# Reading a Nanobody Interface on a Bacterial Carrier Protein

Target, a carrier domain-containing protein from Myroides: MQLVRQLEKDFQLSVASDLIFNAQTAEELVVETQFFLEKVAVNTPAKFSSLLYRIDVAEADINNLQAGNLAEYLEQVTFLVLKREFQKVYIRNTL

Starting nanobody, the first template: QVQLQESGGGLVQPGGSLRLSCAASGTISDIDIMGWYRQAPGKERELVASIFPNGVTNYAESVEGRFTISRDNVKNTLYLQMNSLKPEDTAMYYCRDEFSDSWGQGTQVTVSS

Here is the predicted structure of the unmutated complex.
Amino acid sequence: MQLVRQLEKDFQLSVASDLIFNAQTAEELVVETQFFLEKVAVNTPAKFSSLLYRIDVAEADINNLQAGNLAEYLEQVTFLVLKREFQKVYIRNTL
Amino acid sequence: QVQLQESGGGLVQPGGSLRLSCAASGTISDIDIMGWYRQAPGKERELVASIFPNGVTNYAESVEGRFTISRDNVKNTLYLQMNSLKPEDTAMYYCRDEFSDSWGQGTQVTVSS
Repeated sequence: MQLVRQLEKDFQLSVASDLIFNAQTAEELVVETQFFLEKVAVNTPAKFSSLLYRIDVAEADINNLQAGNLAEYLEQVTFLVLKREFQKVYIRNTL
Repeated sequence: QVQLQESGGGLVQPGGSLRLSCAASGTISDIDIMGWYRQAPGKERELVASIFPNGVTNYAESVEGRFTISRDNVKNTLYLQMNSLKPEDTAMYYCRDEFSDSWGQGTQVTVSS
């Protein structure tokens, strides 16, 4: 799945070169992406910042998030990450 | 480029409180995560607290409920309010701008009777 490969590329470049996504369905991908984002944000926030920059999540979208805790924040960031990564794949494939 | 300067460290008795400040020269981006780290003698530097864009925070388990990170974007200043201090909190405390990988010089906190 091209989306999974795009996510792997961006996560490997910013977080860990051996990071692998195992998701086979869209629902699994959301869960796995959020899991990795939570681990990175909690343990290595510098890599989290680098990752969001690499994925090119819009600063305005981040600043407009409404979240009362870290879990809610990261759930919304997961959506923004997946949206942006999907846009990159879509643009690459547009005829 | 961000330059960071910590202050507010000192000697305090167990159960006491301190407030650390970290003044930034330059503009802290709204997307920047800021953090407080500490390093005790003979130990590796460890993350204590993080503040994310729009004010969401995260804490190491060892300090949760006792420490509060906050940020004043008008003053370009990061704070760490430390309450109910314990001897194991004794360390050099550093602030960090996670995106630019900028560190302050550190401020010593010593908790001793």

All structures and binding effects described here were calculated; none was measured. Residues are numbered sequentially along each chain as shown, not by an antibody numbering scheme.

## The site and the starting contacts

The target's site was largely helical, with nonpolar residues such as Ala41, Val42, Pro45, Phe48 and Leu70 beside the aromatic rings of Tyr53 and Tyr73. Polar and charged groups, including Ser49, Glu59, Asn63 and Asn69, lay among them.

All three of the nanobody's CDR loops contributed. In CDR1, Asp30 hydrogen-bonded to Asn63, Ile31 lay against Glu59, and Ile33 sat on Pro45 and Phe48. In CDR2, Phe52 reached Ala41, Phe48, Leu70 and Tyr73, flanked by Pro53, Asn54, Val56 and Asn58. In CDR3, Glu98 and Phe99 covered Pro45, Ala46, Ser49 and Tyr53. Framework Leu47 added a contact with Pro45.

## The CDR3 acid and its CDR1 neighbor

The first variant carried E98D, in CDR3, and its predicted affinity fell sharply. In the template, Glu98 rested on the target's Pro45 and Ala46, and its side chain hydrogen-bonded to the backbone of Ala46. With Asp98, the model no longer gave a trustworthy placement. Aspartate keeps the negative charge but is shorter, so lost reach is a likely reason. The template stayed as it was.

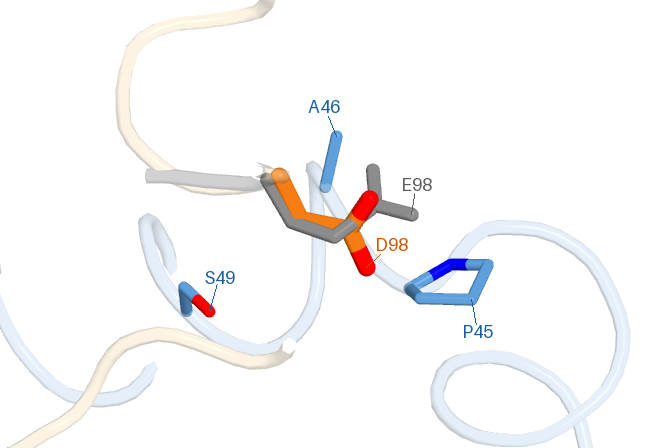
E98D in close-up, with the old side chain gray, the new one orange, and the target's Pro45, Ala46 and Ser49 blue. Throughout, dashed lines are the polar contacts of just the one model drawn; some don't hold up in repeat predictions, and the text doesn't count them.

The next variant paired I31D, in CDR1, with E98D. It underperformed the template by a wide margin in silico, and neither new side chain could be placed reliably. Ile31 had lain against the target's Glu59, where an aspartate would probably meet like charge. Since E98D had given a similarly large loss alone, the pair could not show how much I31D mattered. Neither replacement was kept.

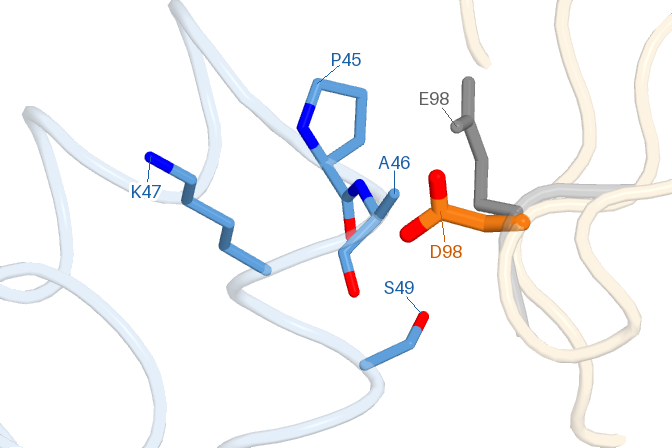
E98D, with the variant laid onto the earlier design's pose, near the target's Pro45, Ala46, Lys47 and Ser49.

## Position 33, at the base of CDR1

I33T, in CDR1, was then combined with R96V, in CDR3. Predicted affinity fell steeply, and the template was retained. Ile33 had contacted the target's Pro45 and Phe48, while Arg96 had only grazed Ala46; confidence in the binding arrangement was lost at both positions. Threonine brings a polar hydroxyl to a nonpolar contact, a plausible cost, but the pairing left the blame unassigned.

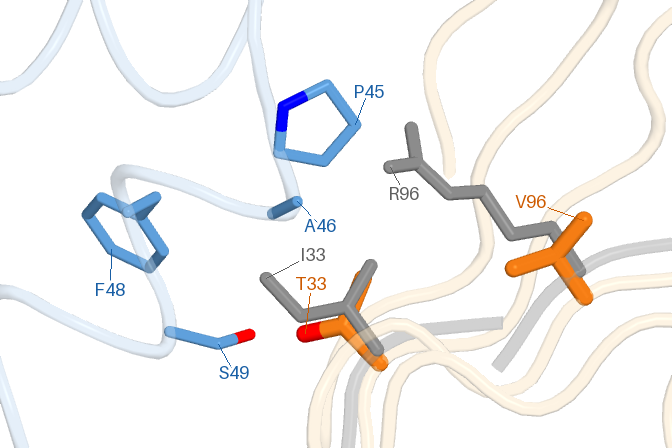
I33T and R96V beside the target's Pro45, Ala46, Phe48 and Ser49.

I33V was made alone, and it drew roughly level with the template in silico. Val33 still touched the target's Pro45 and Phe48, as Ile33 had. Valine is slightly smaller but equally nonpolar, which probably explains the tolerance. With no clear gain, Ile33 remained in the template.

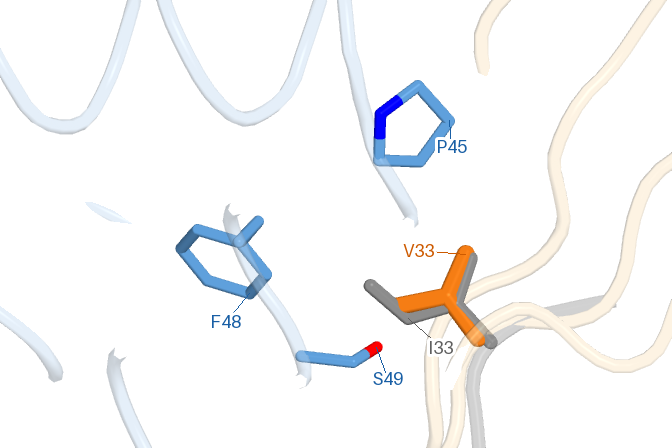
I33V beside the target's Pro45, Phe48 and Ser49.

## Across CDR2

S50D, at the start of CDR2, left the variant far behind the template in silico. Ser50 had made only slight contact with the target's Pro45, yet with Asp50 the predicted complex lost its definition. A likely reason is that the replacement set a charge beside a nonpolar surface. Ser50 was retained.

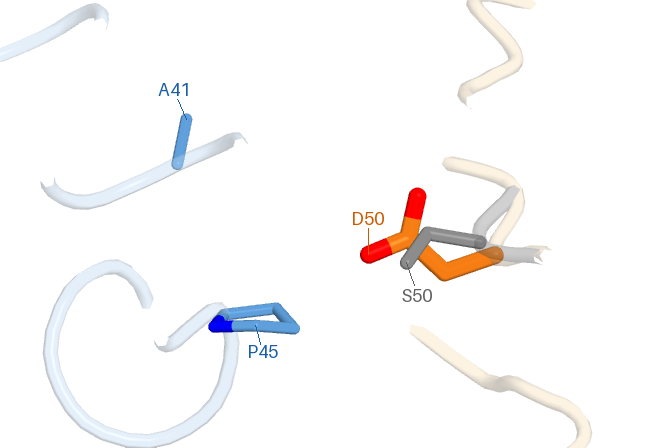
S50D, with the variant laid onto the earlier design's pose, near the target's Ala41 and Pro45.

N58V, toward the far end of CDR2, also brought a large drop in predicted affinity. Asn58 had lain against Val42 and Leu70 of the target, so a nonpolar valine might have seemed a natural match. Instead, no dependable placement emerged. The listed contacts do not explain why, and Asn58 stayed.

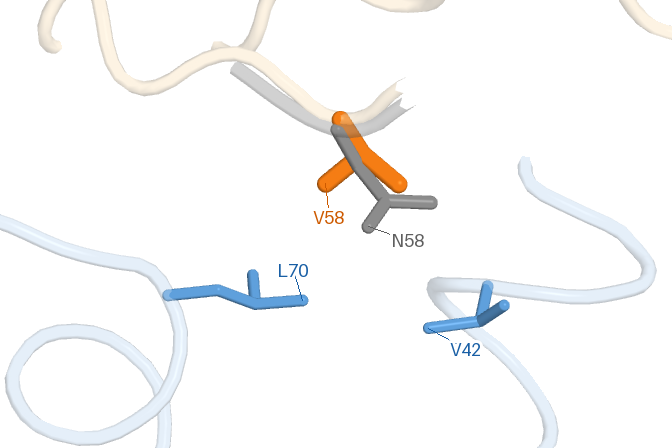
N58V beside the target's Val42 and Leu70.

S29Q, in CDR1, and F52I, in CDR2, were tested together, and the variant greatly underperformed the template in silico. Ser29 had just brushed the target's Glu59, whereas Phe52 had spanned Ala41, Phe48, Leu70 and Tyr73. Neither replacement settled into a credible position. Isoleucine is nonpolar but lacks an aromatic ring, so lost ring contact may have contributed; the pair could not prove it. Both original residues were kept.

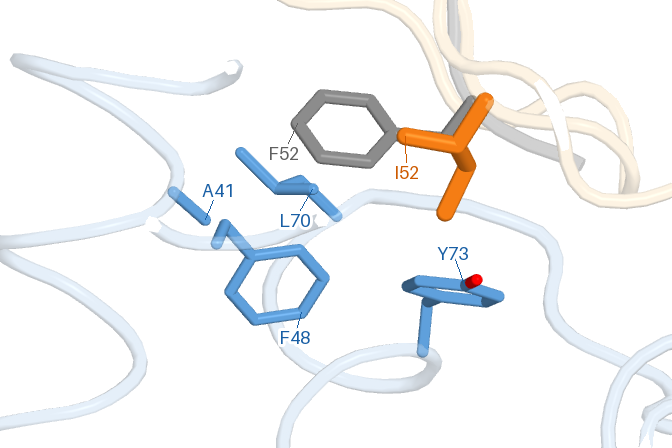
F52I, with the variant laid onto the earlier design's pose, near the target's Ala41, Phe48, Leu70 and Tyr73.

## The aromatic side chains of CDR2 and CDR3

I33R, in CDR1, and F99D, in CDR3, formed the next variant, whose predicted affinity fell heavily. Ile33 had touched the target's Pro45 and Phe48, and Phe99 had covered Ser49 and Tyr53. The model could not settle on a pose for the new pair. Both replacements put charge where nonpolar side chains had been, a probable source of trouble, though their separate shares were unknown. The template did not change.

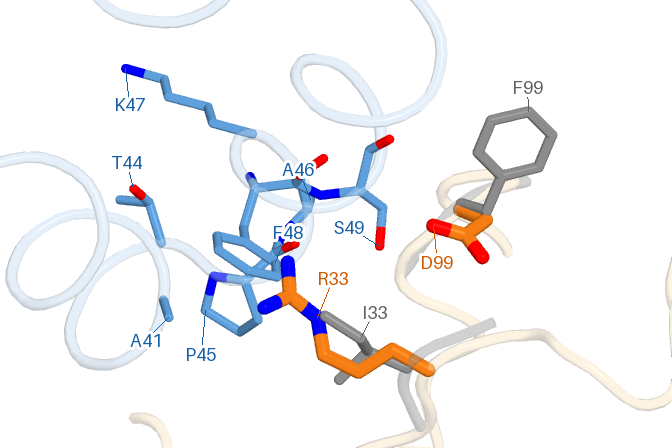
I33R and F99D, with the variant laid onto the earlier design's pose, near the target's Ala41, Thr44, Pro45, Ala46, Lys47, Phe48 and Ser49.

F52I, in CDR2, was next joined to F99L, in CDR3, and the variant fell far short of the template in silico. The starting rings had met different patches: Phe52 lay on Ala41, Phe48, Leu70 and Tyr73 of the target, Phe99 on Ser49 and Tyr53. With both rings gone, the pose was no longer reliable. Loss of aromatic surface fits the result, but the variant did not separate the two positions. Both phenylalanines stayed.

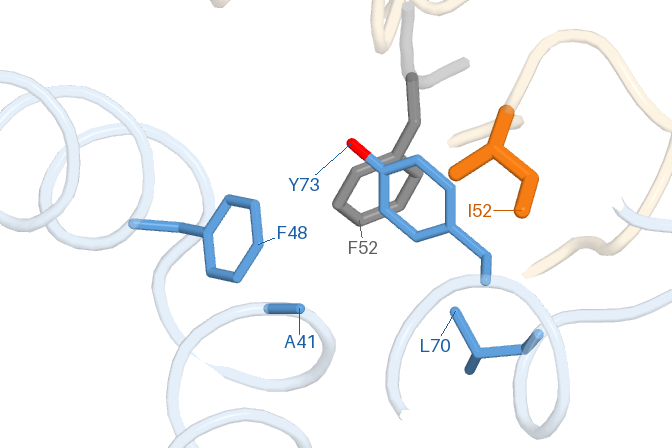
F52I beside the target's Ala41, Phe48, Leu70 and Tyr73.

F99I, alone in CDR3, underperformed the template in silico, by a plain margin rather than a drastic one. Ile99 kept the contact with the target's Ser49 but lost the one with Tyr53. Isoleucine offers no ring to set against the tyrosine, which may account for the drop. Phe99 was retained.

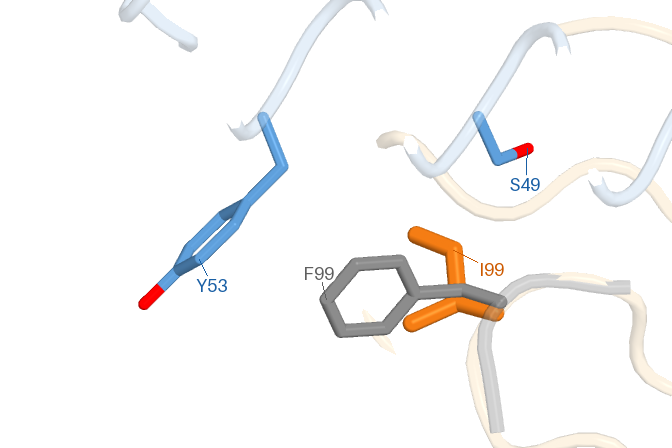
F99I beside the target's Ser49 and Tyr53.

## The polar edge of CDR1 and CDR3

D30S, in CDR1, and D101E, in CDR3, were introduced together, and the variant outperformed the template in silico. Asp30 had contacted and hydrogen-bonded to the target's Asn63; Ser30 instead hydrogen-bonded to Glu59. Asp101 had made no steady contact, while Glu101 reached Ala46. Removing an acid near Glu59 may have eased charge repulsion, but the pairing could not divide the credit. Both replacements were carried forward into a new template.

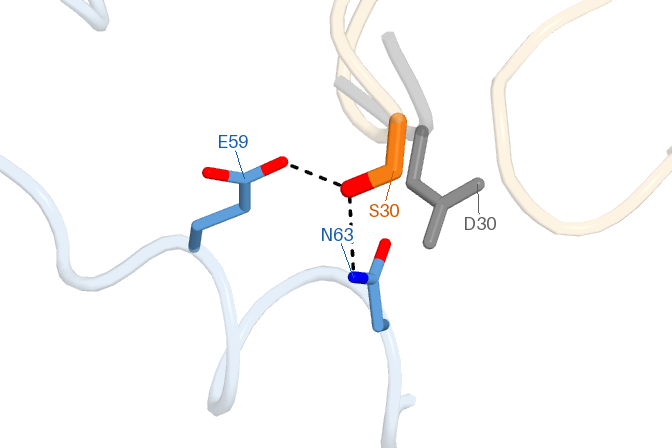
D30S beside the target's Glu59 and Asn63.

## The outer part of CDR2

N54Y, in CDR2, was built on that new template, and predicted affinity dropped severely. Asn54 had rested against the target's Tyr73. Tyrosine could in principle have offered ring-to-ring contact, but the model found no secure arrangement for it. Its bulk is the likeliest problem. Asn54 remained.

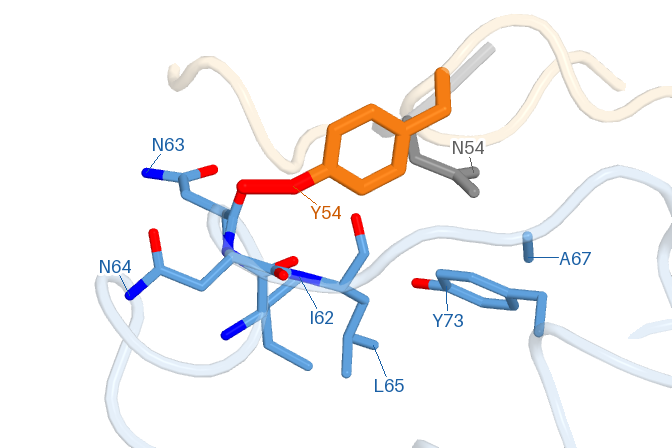
N54Y beside the target's Ile62, Asn63, Asn64, Leu65, Ala67 and Tyr73.

D32Q, in CDR1, came with V56L, in CDR2, and the variant trailed the template badly in silico. Asp32's faint contact with the target's Ser49 disappeared. Leu56 kept Asn69 and Tyr73 but lost Leu70, and the unchanged Ile33 lost Pro45. Leucine's extra length may have disturbed the fit, though D32Q could also have contributed. Neither replacement was kept.

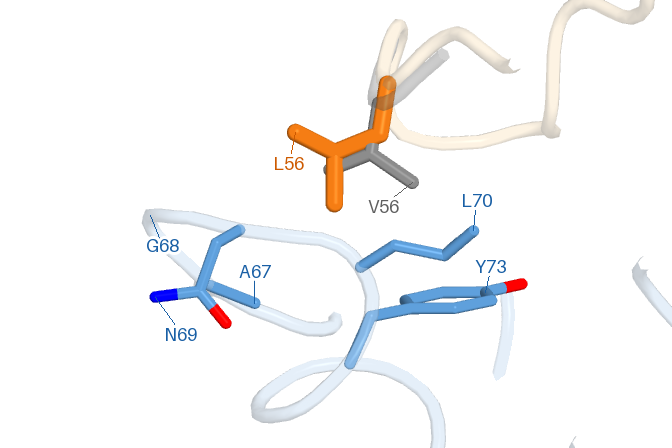
V56L beside the target's Ala67, Gly68, Asn69, Leu70 and Tyr73.

## Back to CDR3 and the base of CDR1

R96S and E98Q, both in CDR3, gave a variant with much lower predicted affinity. Arg96 had only skimmed the target's Ala46, while Glu98 held Pro45 and Ala46 and hydrogen-bonded to Ala46's backbone. Neither new side chain was placed with confidence. Glutamine is close to glutamate in size but uncharged, so the missing charge may have mattered; R96S kept that from being certain. The template stood.

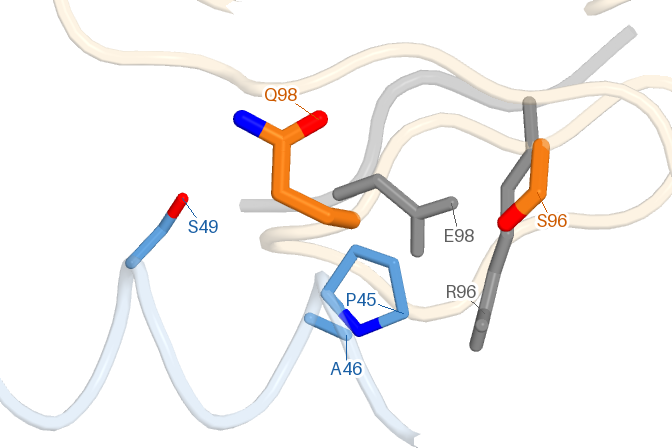
E98Q and R96S beside the target's Pro45, Ala46 and Ser49.

I33V returned in CDR1, this time on the newer template, and again there was no meaningful change in predicted affinity. Val33 kept the target's Pro45 and Phe48, and its backbone gained a hydrogen bond to Ser49. Ile31 also picked up Leu52 and Tyr53. These additions brought no clear predicted benefit, and the contacts alone do not say why. Ile33 stayed.

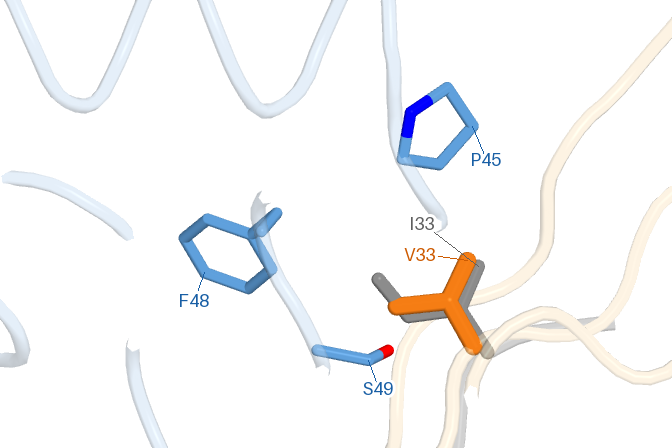
I33V beside the target's Pro45, Phe48 and Ser49.

## The position facing Tyr73

N54V, in CDR2, outperformed the template in silico. Asn54 had lain against the target's Tyr73; Val54 kept that contact and added Asn63. A compact, nonpolar side chain probably suits the tyrosine ring better than asparagine's polar amide. N54V was carried forward.

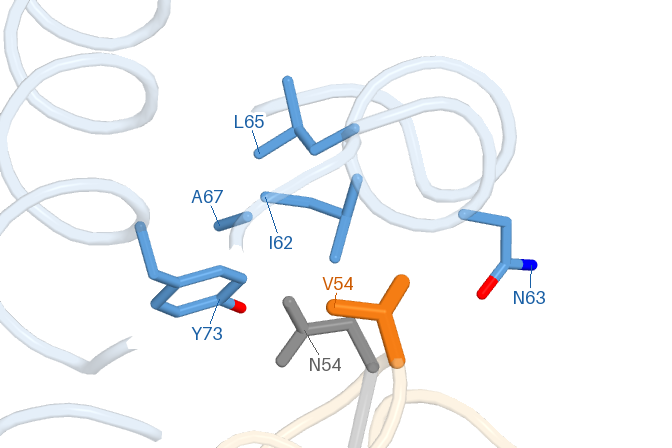
N54V beside the target's Ile62, Asn63, Leu65, Ala67 and Tyr73.

## The finished interface

The best design overall carried D30S, N54V and D101E, and its predicted affinity was far above that of the starting nanobody. Final design: QVQLQESGGGLVQPGGSLRLSCAASGTISSIDIMGWYRQAPGKERELVASIFPVGVTNYAESVEGRFTISRDNVKNTLYLQMNSLKPEDTAMYYCRDEFSESWGQGTQVTVSS

In its confident predicted interface, Ser30 hydrogen-bonded to the target's Asn63 rather than Glu59, so that polar partner was not fixed between models. Val54 met Asn63 and Tyr73, and Glu101 remained on Ala46.

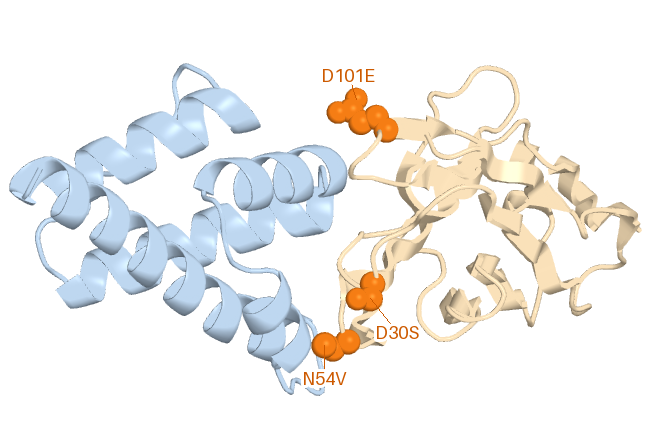
The whole final complex, with the target pale blue, the binder pale orange, and the side chains that differ from the start shown as orange spheres.

## What this target wants from a binder

The predictions favored a nonpolar center with selected polar contacts around it. At position 33, isoleucine and valine were interchangeable against Pro45 and Phe48; threonine and arginine appeared only in losing pairs. Position 99 favored phenylalanine, whose ring covered Tyr53. Phe52 looked important for the patch from Ala41 to Tyr73, although its replacement was never tested alone.

Position 98 favored glutamate: shortening it was costly, while the evidence against losing its charge came from a pair. Position 54 favored a small nonpolar side chain over both asparagine and bulky tyrosine. Asn58 was preferred to valine for reasons the contacts left open, and Val56 was favored over leucine only within a pair. Serine at 30 and glutamate at 101 were favored together, without separate proof for either.

The predictions also advised against a new acid at position 50, even though Ser50 barely met the target. The broader lesson is to match size as well as polarity: a side chain of the right chemical class can still be too short, too bulky or missing a needed ring.